The target is a bacterial RNA 2',3'-cyclic phosphodiesterase, an enzyme that opens cyclic phosphates at the ends of RNA.

Target sequence: MARRFFVGIELGELAKGEVLRVQGELGKRAGDVYHLVEEEKLHLTLYFCGDTDEAAMVAIGDRIGGMDLSGFDVRLDGLKRLPADDVPKVLAIGVRSAGRELAKLQQRVHDVCFGLSAVQEIRPYTPHVTFARLSRGVPSNAKIVKRSLAALGEITSVEWSVSEVVVWASEEGRYEVVRRIGLVAL

The site centres on a target loop running from V119 to T126. Around it lie F114 on a helix, a loop carrying P83 and A84, and strand residues including L82, K89, V90 and R133. The binder is a 63-residue miniprotein with four strands and a helix.

Starting binder: MLLEKIEHESQDFQVYFYGLYELSDGRYKLTAKDKDKPDEPPVEHVFKDKEKMERVKDYLLRN

Folding the sequences together gives this model.
Amino acid sequence: MARRFFVGIELGELAKGEVLRVQGELGKRAGDVYHLVEEEKLHLTLYFCGDTDEAAMVAIGDRIGGMDLSGFDVRLDGLKRLPADDVPKVLAIGVRSAGRELAKLQQRVHDVCFGLSAVQEIRPYTPHVTFARLSRGVPSNAKIVKRSLAALGEITSVEWSVSEVVVWASEEGRYEVVRRIGLVAL
Amino acid sequence: MLLEKIEHESQDFQVYFYGLYELSDGRYKLTAKDKDKPDEPPVEHVFKDKEKMERVKDYLLRN
Repeated sequence: MARRFFVGIELGELAKGEVLRVQGELGKRAGDVYHLVEEEKLHLTLYFCGDTDEAAMVAIGDRIGGMDLSGFDVRLDGLKRLPADDVPKVLAIGVRSAGRELAKLQQRVHDVCFGLSAVQEIRPYTPHVTFARLSRGVPSNAKIVKRSLAALGEITSVEWSVSEVVVWASEEGRYEVVRRIGLVAL
Repeated sequence: MLLEKIEHESQDFQVYFYGLYELSDGRYKLTAKDKDKPDEPPVEHVFKDKEKMERVKDYLLRN
């Protein structure tokens, strides 16, 4: 049984509500071109661990649990097109913290995972929540897609508190929470 | 010394420029730059072993 692991952050309920609202607007305008990410799969990834073995994932979780980082607030930060083309293959919403809190958490998680996971990620981190993917085999009109994306309008910068890091397993398109790791309370 | 330059679209559809270098002290460097962040410097990672740098390159190109 092959499963893949990733470390990330759950959305707060109001932030998830705004993502769902944006998905609804996209569905009205380009639902034949994009399929929407299921609500239960909306998340912010910190590190993709891939097919790391179970013992290594336990060690990763233990090391993350030993960190002394405090909880902090983040907020949604606008539409991202991946790639930044007229017909993006992935649509996402950016995420940021007021200071460097998210970048610091991600760097600490990266440092733990880089040494222990099956994946040695060295690419720059761009925090985002993926909410839609281009449907395979569906013809798309770049002008229509561009208009549809422009019509989404402003994404409200909804804020939420990050109080834990989550380890997920992914198998056959399903996500399972393997572990929740509390950050230090202020 | 630059060994290789690669432009690659990841499985998450982000576009990166990778640079592979041999350093004057015999170590190796792999750089990654996000095409969508032209004002940010590349991220760099240094390896003692060329084969380890090549394994990371192979991972990046598959993902």

All structures and binding effects described here are computational predictions, with no measurement behind them. Each variant is made from and compared with the parent, the best design up to that point. Changes are always in the binder.

## Variant 1: F13G

Binder F13, on the second strand, rests against target K89 and V90. What happens when F13G removes its side chain?

Result: The modelled interaction gets stronger, and G13 is carried forward. Glycine only grazes target L82, P83, K89 and V90, but its neighbours engage. The backbone of binder S10 hydrogen-bonds to target K89, binder D12 forms a salt bridge with target R133, and binder V15 meets target P83. The ring probably kept this edge of the binder from settling close.

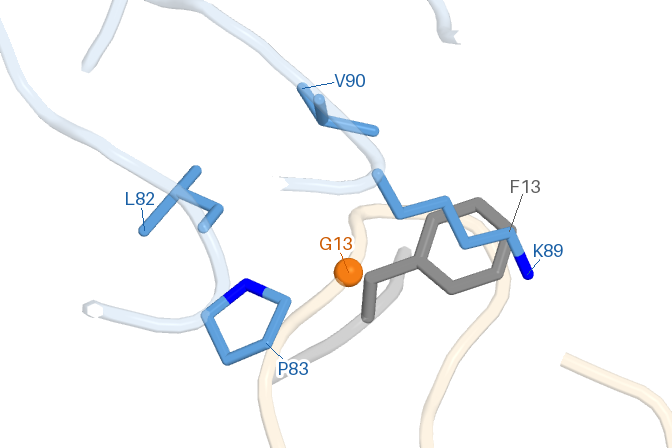
F13G beside target L82, P83, K89 and V90, with the old side chain gray, the new one orange and target residues blue. These views use one predicted model apiece and draw its polar contacts as dashes; the text counts only contacts that most of the models share.

## Variant 2: Y59F

On the binder's helix, Y59 touches target V119 and E121 and hydrogen-bonds to the latter. How does Y59F, which deletes the hydroxyl, compare?

Result: It ranks about the same, so the parent stays. Phenylalanine keeps V119 and loses E121, while binder Q14 and K37 gain contacts with target T126. Either the hydroxyl contributes little or those gains offset it.

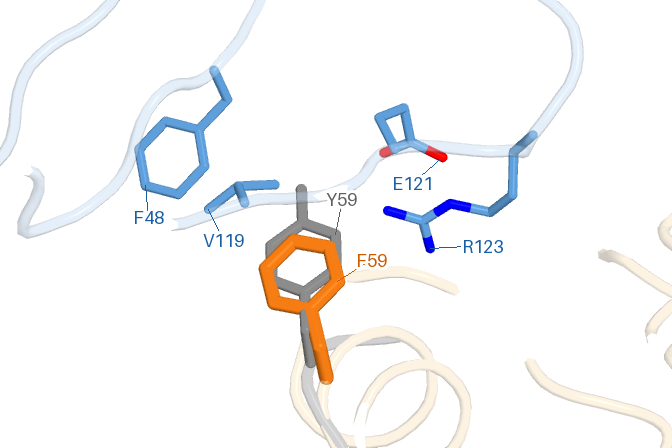
Y59F with target F48, V119, E121 and R123.

## Variant 3: D12L

Binder loop residue D12 pairs with target R133. What does the nonpolar side chain of D12L do here?

Result: The change is expected to reduce affinity and is dropped. Leucine reaches target V90 but cannot form a salt bridge. The binder also loses its S10 bond to target K89 and the contacts of Q14 and V15 with target L82 and P83, suggesting that the whole edge is disturbed.

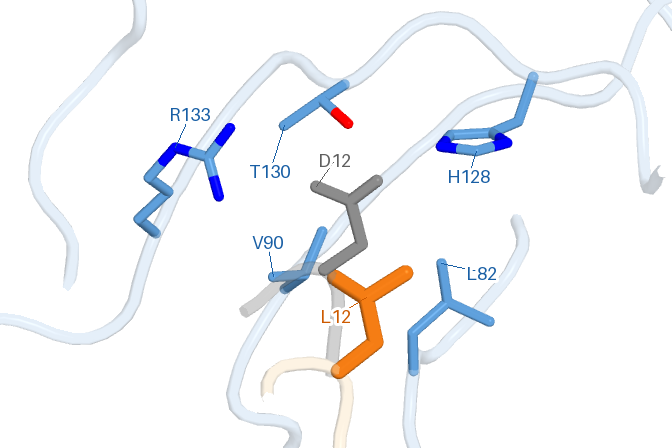
D12L among target L82, V90, H128, T130 and R133.

## Variant 4: D12Y and Y16L

Binder D12 has its salt bridge to target R133, and Y16, on the second strand, lies against target R123 and P124. How do D12Y and Y16L fare together?

Result: The variant is far inferior by the score, and the model cannot place it reliably. Losing either the charge or the flat ring could be responsible, and this pair does not separate them.

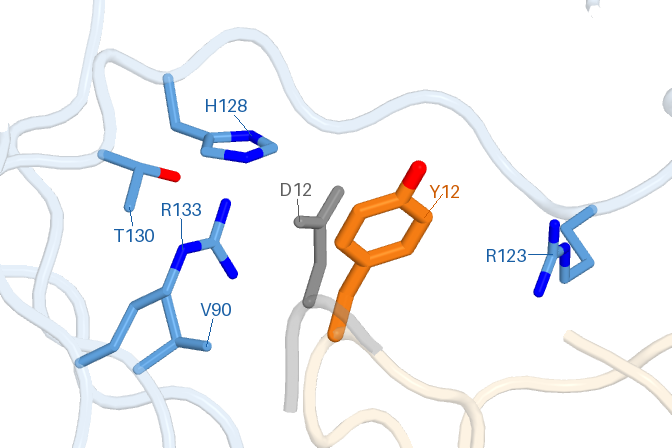
D12Y with target V90, R123, H128, T130 and R133.

## Variant 5: A32V

A32, on the binder's third strand, contacts target R123. What comes of enlarging it with A32V?

Result: Predicted affinity is essentially unchanged, and alanine stays. Valine touches target I122 as well as R123, but binder Y16 loses target P124 and the D12 salt bridge disappears. The gain and losses may cancel, which also suggests that this salt bridge is not indispensable.

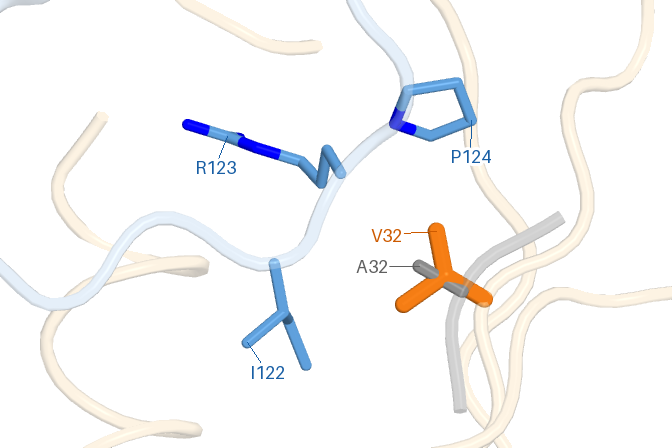
A32V next to target I122, R123 and P124.

## Variant 6: T31F and D36W

Binder T31, on the third strand, has no lasting contact with the target. Loop residue D36 touches target A84 and hydrogen-bonds to its backbone. What is the effect of T31F with D36W?

Result: The pair ranks far worse and yields no dependable complex. Tryptophan may crowd the A84 loop, or phenylalanine may upset the binder's own sheet; neither can be singled out.

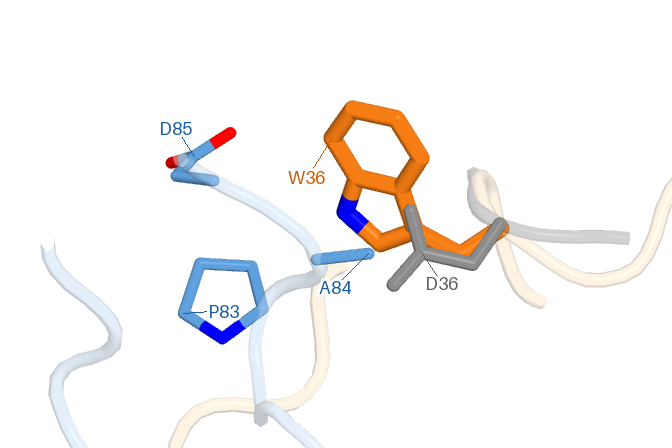
D36W near target P83, A84 and D85.

## Variant 7: Q11L

Binder Q11, in a loop, hydrogen-bonds through its backbone to target R133. Does Q11L make a difference?

Result: The modelled interaction holds level, and the parent is kept. Leucine makes the same bond, as is reasonable for a contact that uses no side-chain atoms.

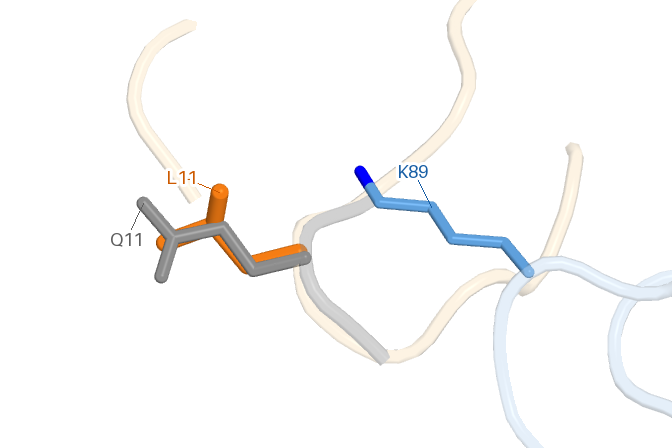
Q11L with target K89.

## Variant 8: L30R

From the binder's third strand, L30 leans on target I122. How does the longer, charged side chain of L30R fare?

Result: It is expected to reduce affinity sharply, and no trustworthy placement emerges. A likely reason is that a charge pressed against isoleucine gives up water without finding a partner. Repulsion from nearby target R123 could add to the cost.

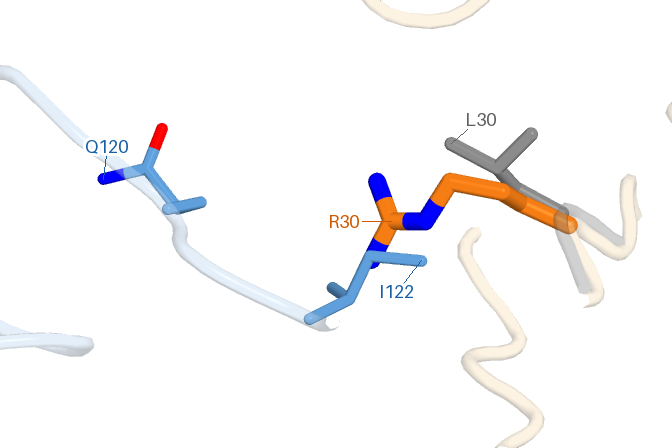
L30R laid onto the parent's pose, with target Q120 and I122.

## Variant 9: G13N

Binder G13 makes only glancing contact with target L82, P83, K89 and V90. What follows from adding a modest polar side chain with G13N?

Result: The variant ranks far below the parent, and its position on the target is uncertain. Glycine has now beaten both phenylalanine and asparagine, so tight space or a backbone shape that suits glycine seems the best explanation.

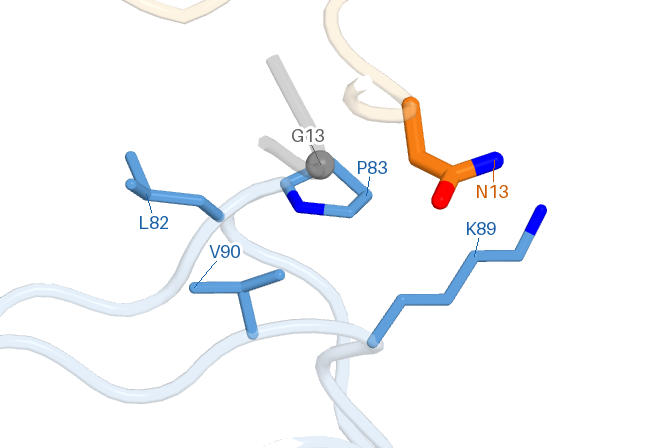
G13N beside target L82, P83, K89 and V90.

## Variant 10: Q14N and Y16G

On the binder's second strand, Q14 touches target L82, while Y16 covers target R123 and P124. What happens when Q14N and Y16G trim both?

Result: The modelled interaction gets much weaker, with no convincing arrangement of the two proteins. Glycine removes the ring and may loosen the strand, while asparagine may fall short of L82. Their shares of the loss are unknown.

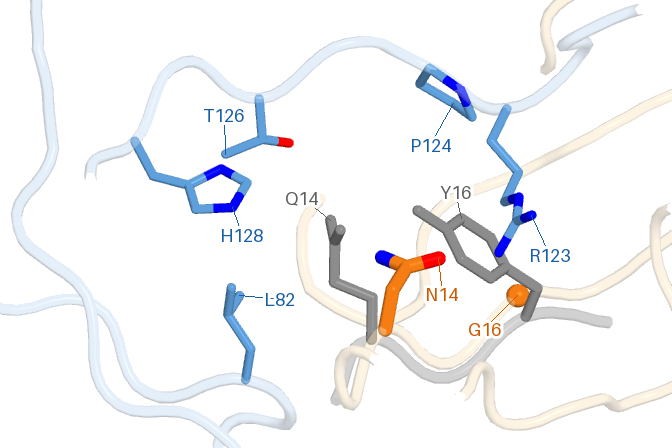
Q14N and Y16G with target L82, R123, P124, T126 and H128.

## Variant 11: G13F and Y16L

Binder G13 skims the target around P83 and K89, and Y16 sits against target R123 and P124. Where does G13F combined with Y16L rank?

Result: Far worse, again without a reliable placement. Restoring F13 undoes an earlier gain, but the starting design made defined contacts with F13 and differs from this variant only at position 16. That casts suspicion on Y16L: a flat ring plausibly fits arginine and proline better than leucine does.

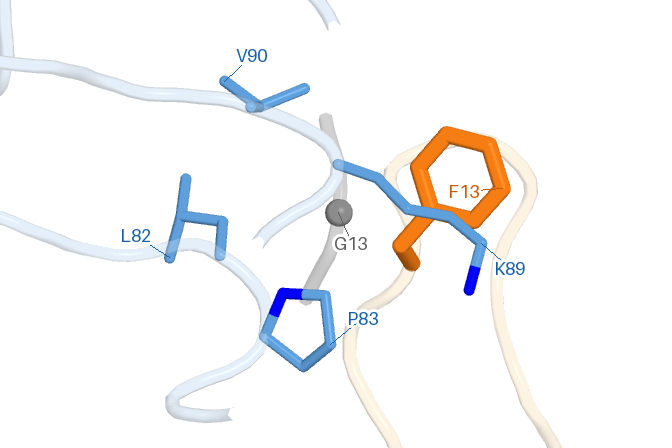
G13F with target L82, P83, K89 and V90.

## Variant 12: D34N

D34, on the binder's third strand, only brushes target T126. What does D34N, which keeps the shape and removes the charge, do?

Result: The variant is inferior by the score and is set aside. Asparagine brushes T126 just as lightly, yet target K89 loses its salt bridge with binder E9 and its bond to binder S10. The local contacts do not explain this, though the negative charge may help attract an arginine-rich site.

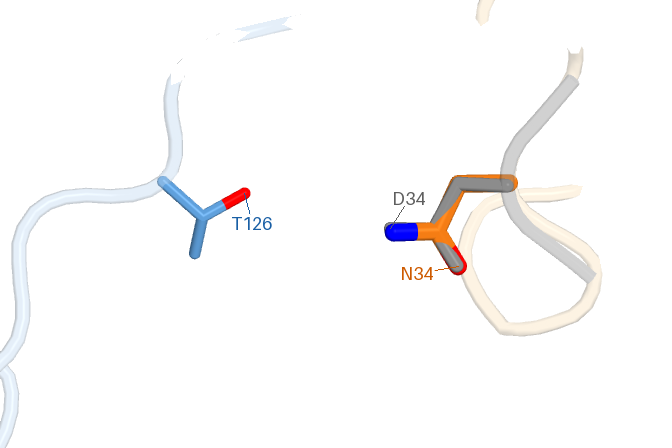
D34N near target T126.

## Variant 13: L30W

Binder L30 rests on target I122. How does the broad ring of L30W compare?

Result: It is expected to enhance affinity, and W30 joins the parent. Tryptophan keeps I122, binder A32 now reaches it too, and binder F47 meets both I122 and target F114. A fuller hydrophobic cluster apparently outweighs the loss of binder V15's contact with target P83 and of hydrogen bonds from binder Y18 and D36 to target R123 and A84. Set beside L30R, this suggests that the position welcomes bulk if it is nonpolar.

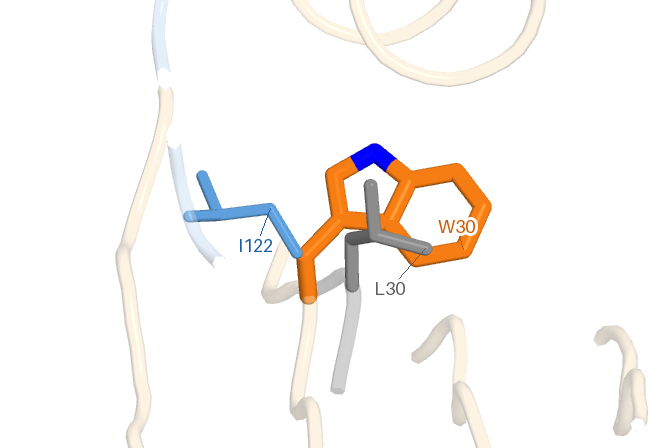
L30W against target I122.

## Variant 14: L60N

L60, on the binder's helix, lies against target I122 and R123. What is the effect of making it polar with L60N?

Result: The modelled interaction gets weaker, so leucine stays. Asparagine still touches I122 and hydrogen-bonds to target R123 and the backbone of target Q120. However, binder A32 and F47 lose I122, and binder S10 loses target K89. The new bonds seem not to repay the lost packing.

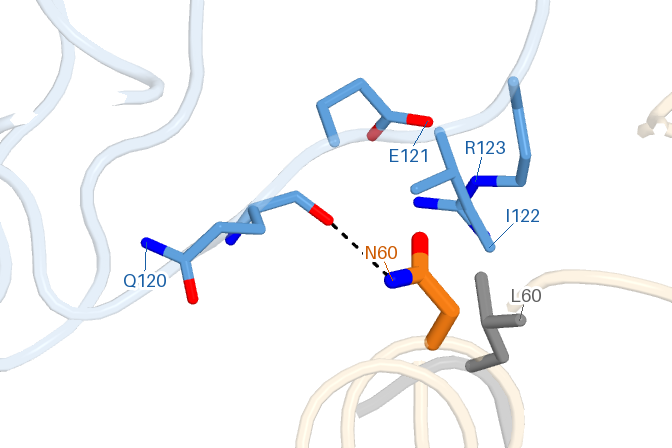
L60N with target Q120, E121, I122 and R123.

## Variant 15: D36E

In the current parent, binder D36 is only loosely in touch with target R81, P83 and A84. What does lengthening it with D36E do?

Result: The variant ranks better, and E36 is carried forward. Glutamate merely grazes A84, and the new contact lies elsewhere, between binder E9 and target P83. These contacts offer no clear reason for the gain.

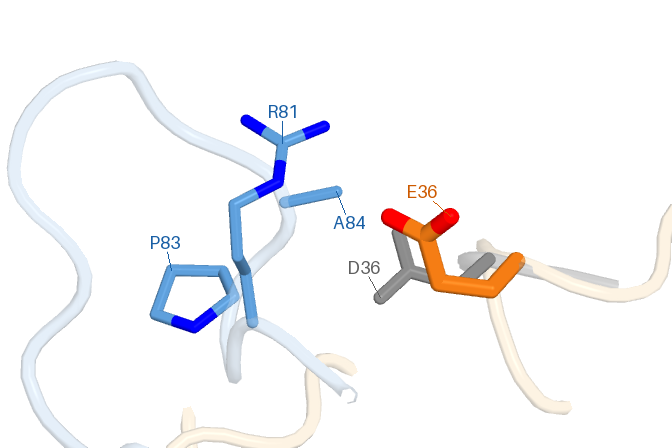
D36E near target R81, P83 and A84.

## Variant 16: L60N

Binder L60 still contacts target I122 and R123. How does L60N fare now that the parent carries E36?

Result: It ranks worse here too and is dropped. Asparagine touches I122 and again bonds to target Q120 and R123, now using its own backbone for R123 as well. Meanwhile binder F47 loses I122, and binder Y59 loses its hydrogen bonds to target E121 and R123. The repeat supports the inference that I122 is best surrounded by nonpolar groups.

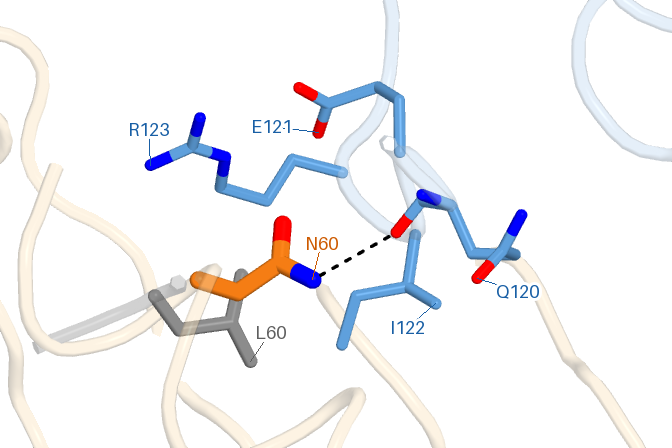
L60N among target Q120, E121, I122 and R123.

## Variant 17: E9I and V56I

Binder E9, on the first strand, touches target P83, and V56, on the helix, touches target I122. What comes of E9I together with V56I?

Result: The variant is superior by the score, and both changes are kept. I9 only skims target K89, while I56 spans target Q120 and I122. Binder V15 regains target P83 and binder E36 hydrogen-bonds to the backbone of target A84, although binder Y18 loses I122. The larger I56 may fill out the cluster, but neither change is tested alone.

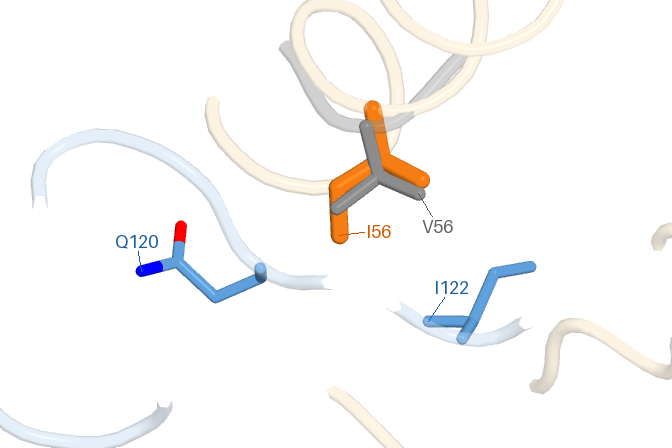
V56I with target Q120 and I122.

## The resulting design

The best design carries E9I, F13G, L30W, D36E and V56I. It ranks far better than the start, and its interface is predicted with confidence.

Final binder: MLLEKIEHISQDGQVYFYGLYELSDGRYKWTAKDKEKPDEPPVEHVFKDKEKMERIKDYLLRN

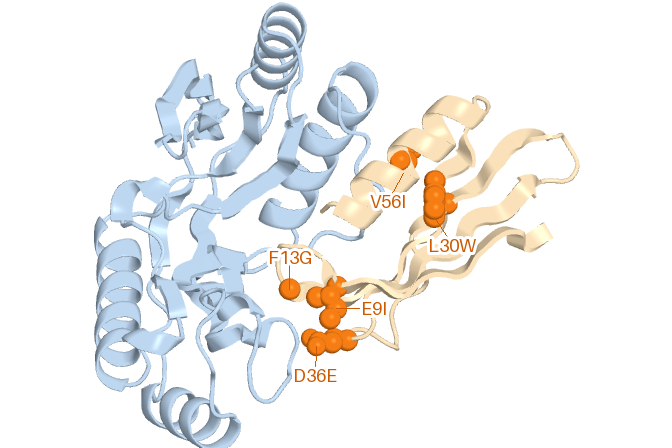
The final complex, with the target pale blue, the binder pale orange and side chains that differ from the start as orange spheres.

## What this target wants

The predictions favor a hydrophobic cluster around target I122, built from binder W30, A32, H45, F47, I56 and L60, with H45 and F47 also covering target F114. Position 30 does best with a large aromatic side chain, and position 60 prefers leucine to asparagine. Beside the cluster, binder Y16, Y18 and Y59 lie along target R123. The ring at 16 looks worth keeping, though it is only ever replaced alongside another change.

At the other edge, the predictions favor glycine at binder position 13, which appears to let binder S10 and D12 reach target K89 and R133. Acidic side chains are preferred at binder positions 12, 34 and 36, with glutamate ahead of aspartate at 36. Position 11 tolerates leucine, 32 valine and 59 phenylalanine.

The things to avoid, on these predictions, are a side chain at binder position 13, a positive charge facing target I122, and trading nonpolar packing around I122 for extra hydrogen bonds.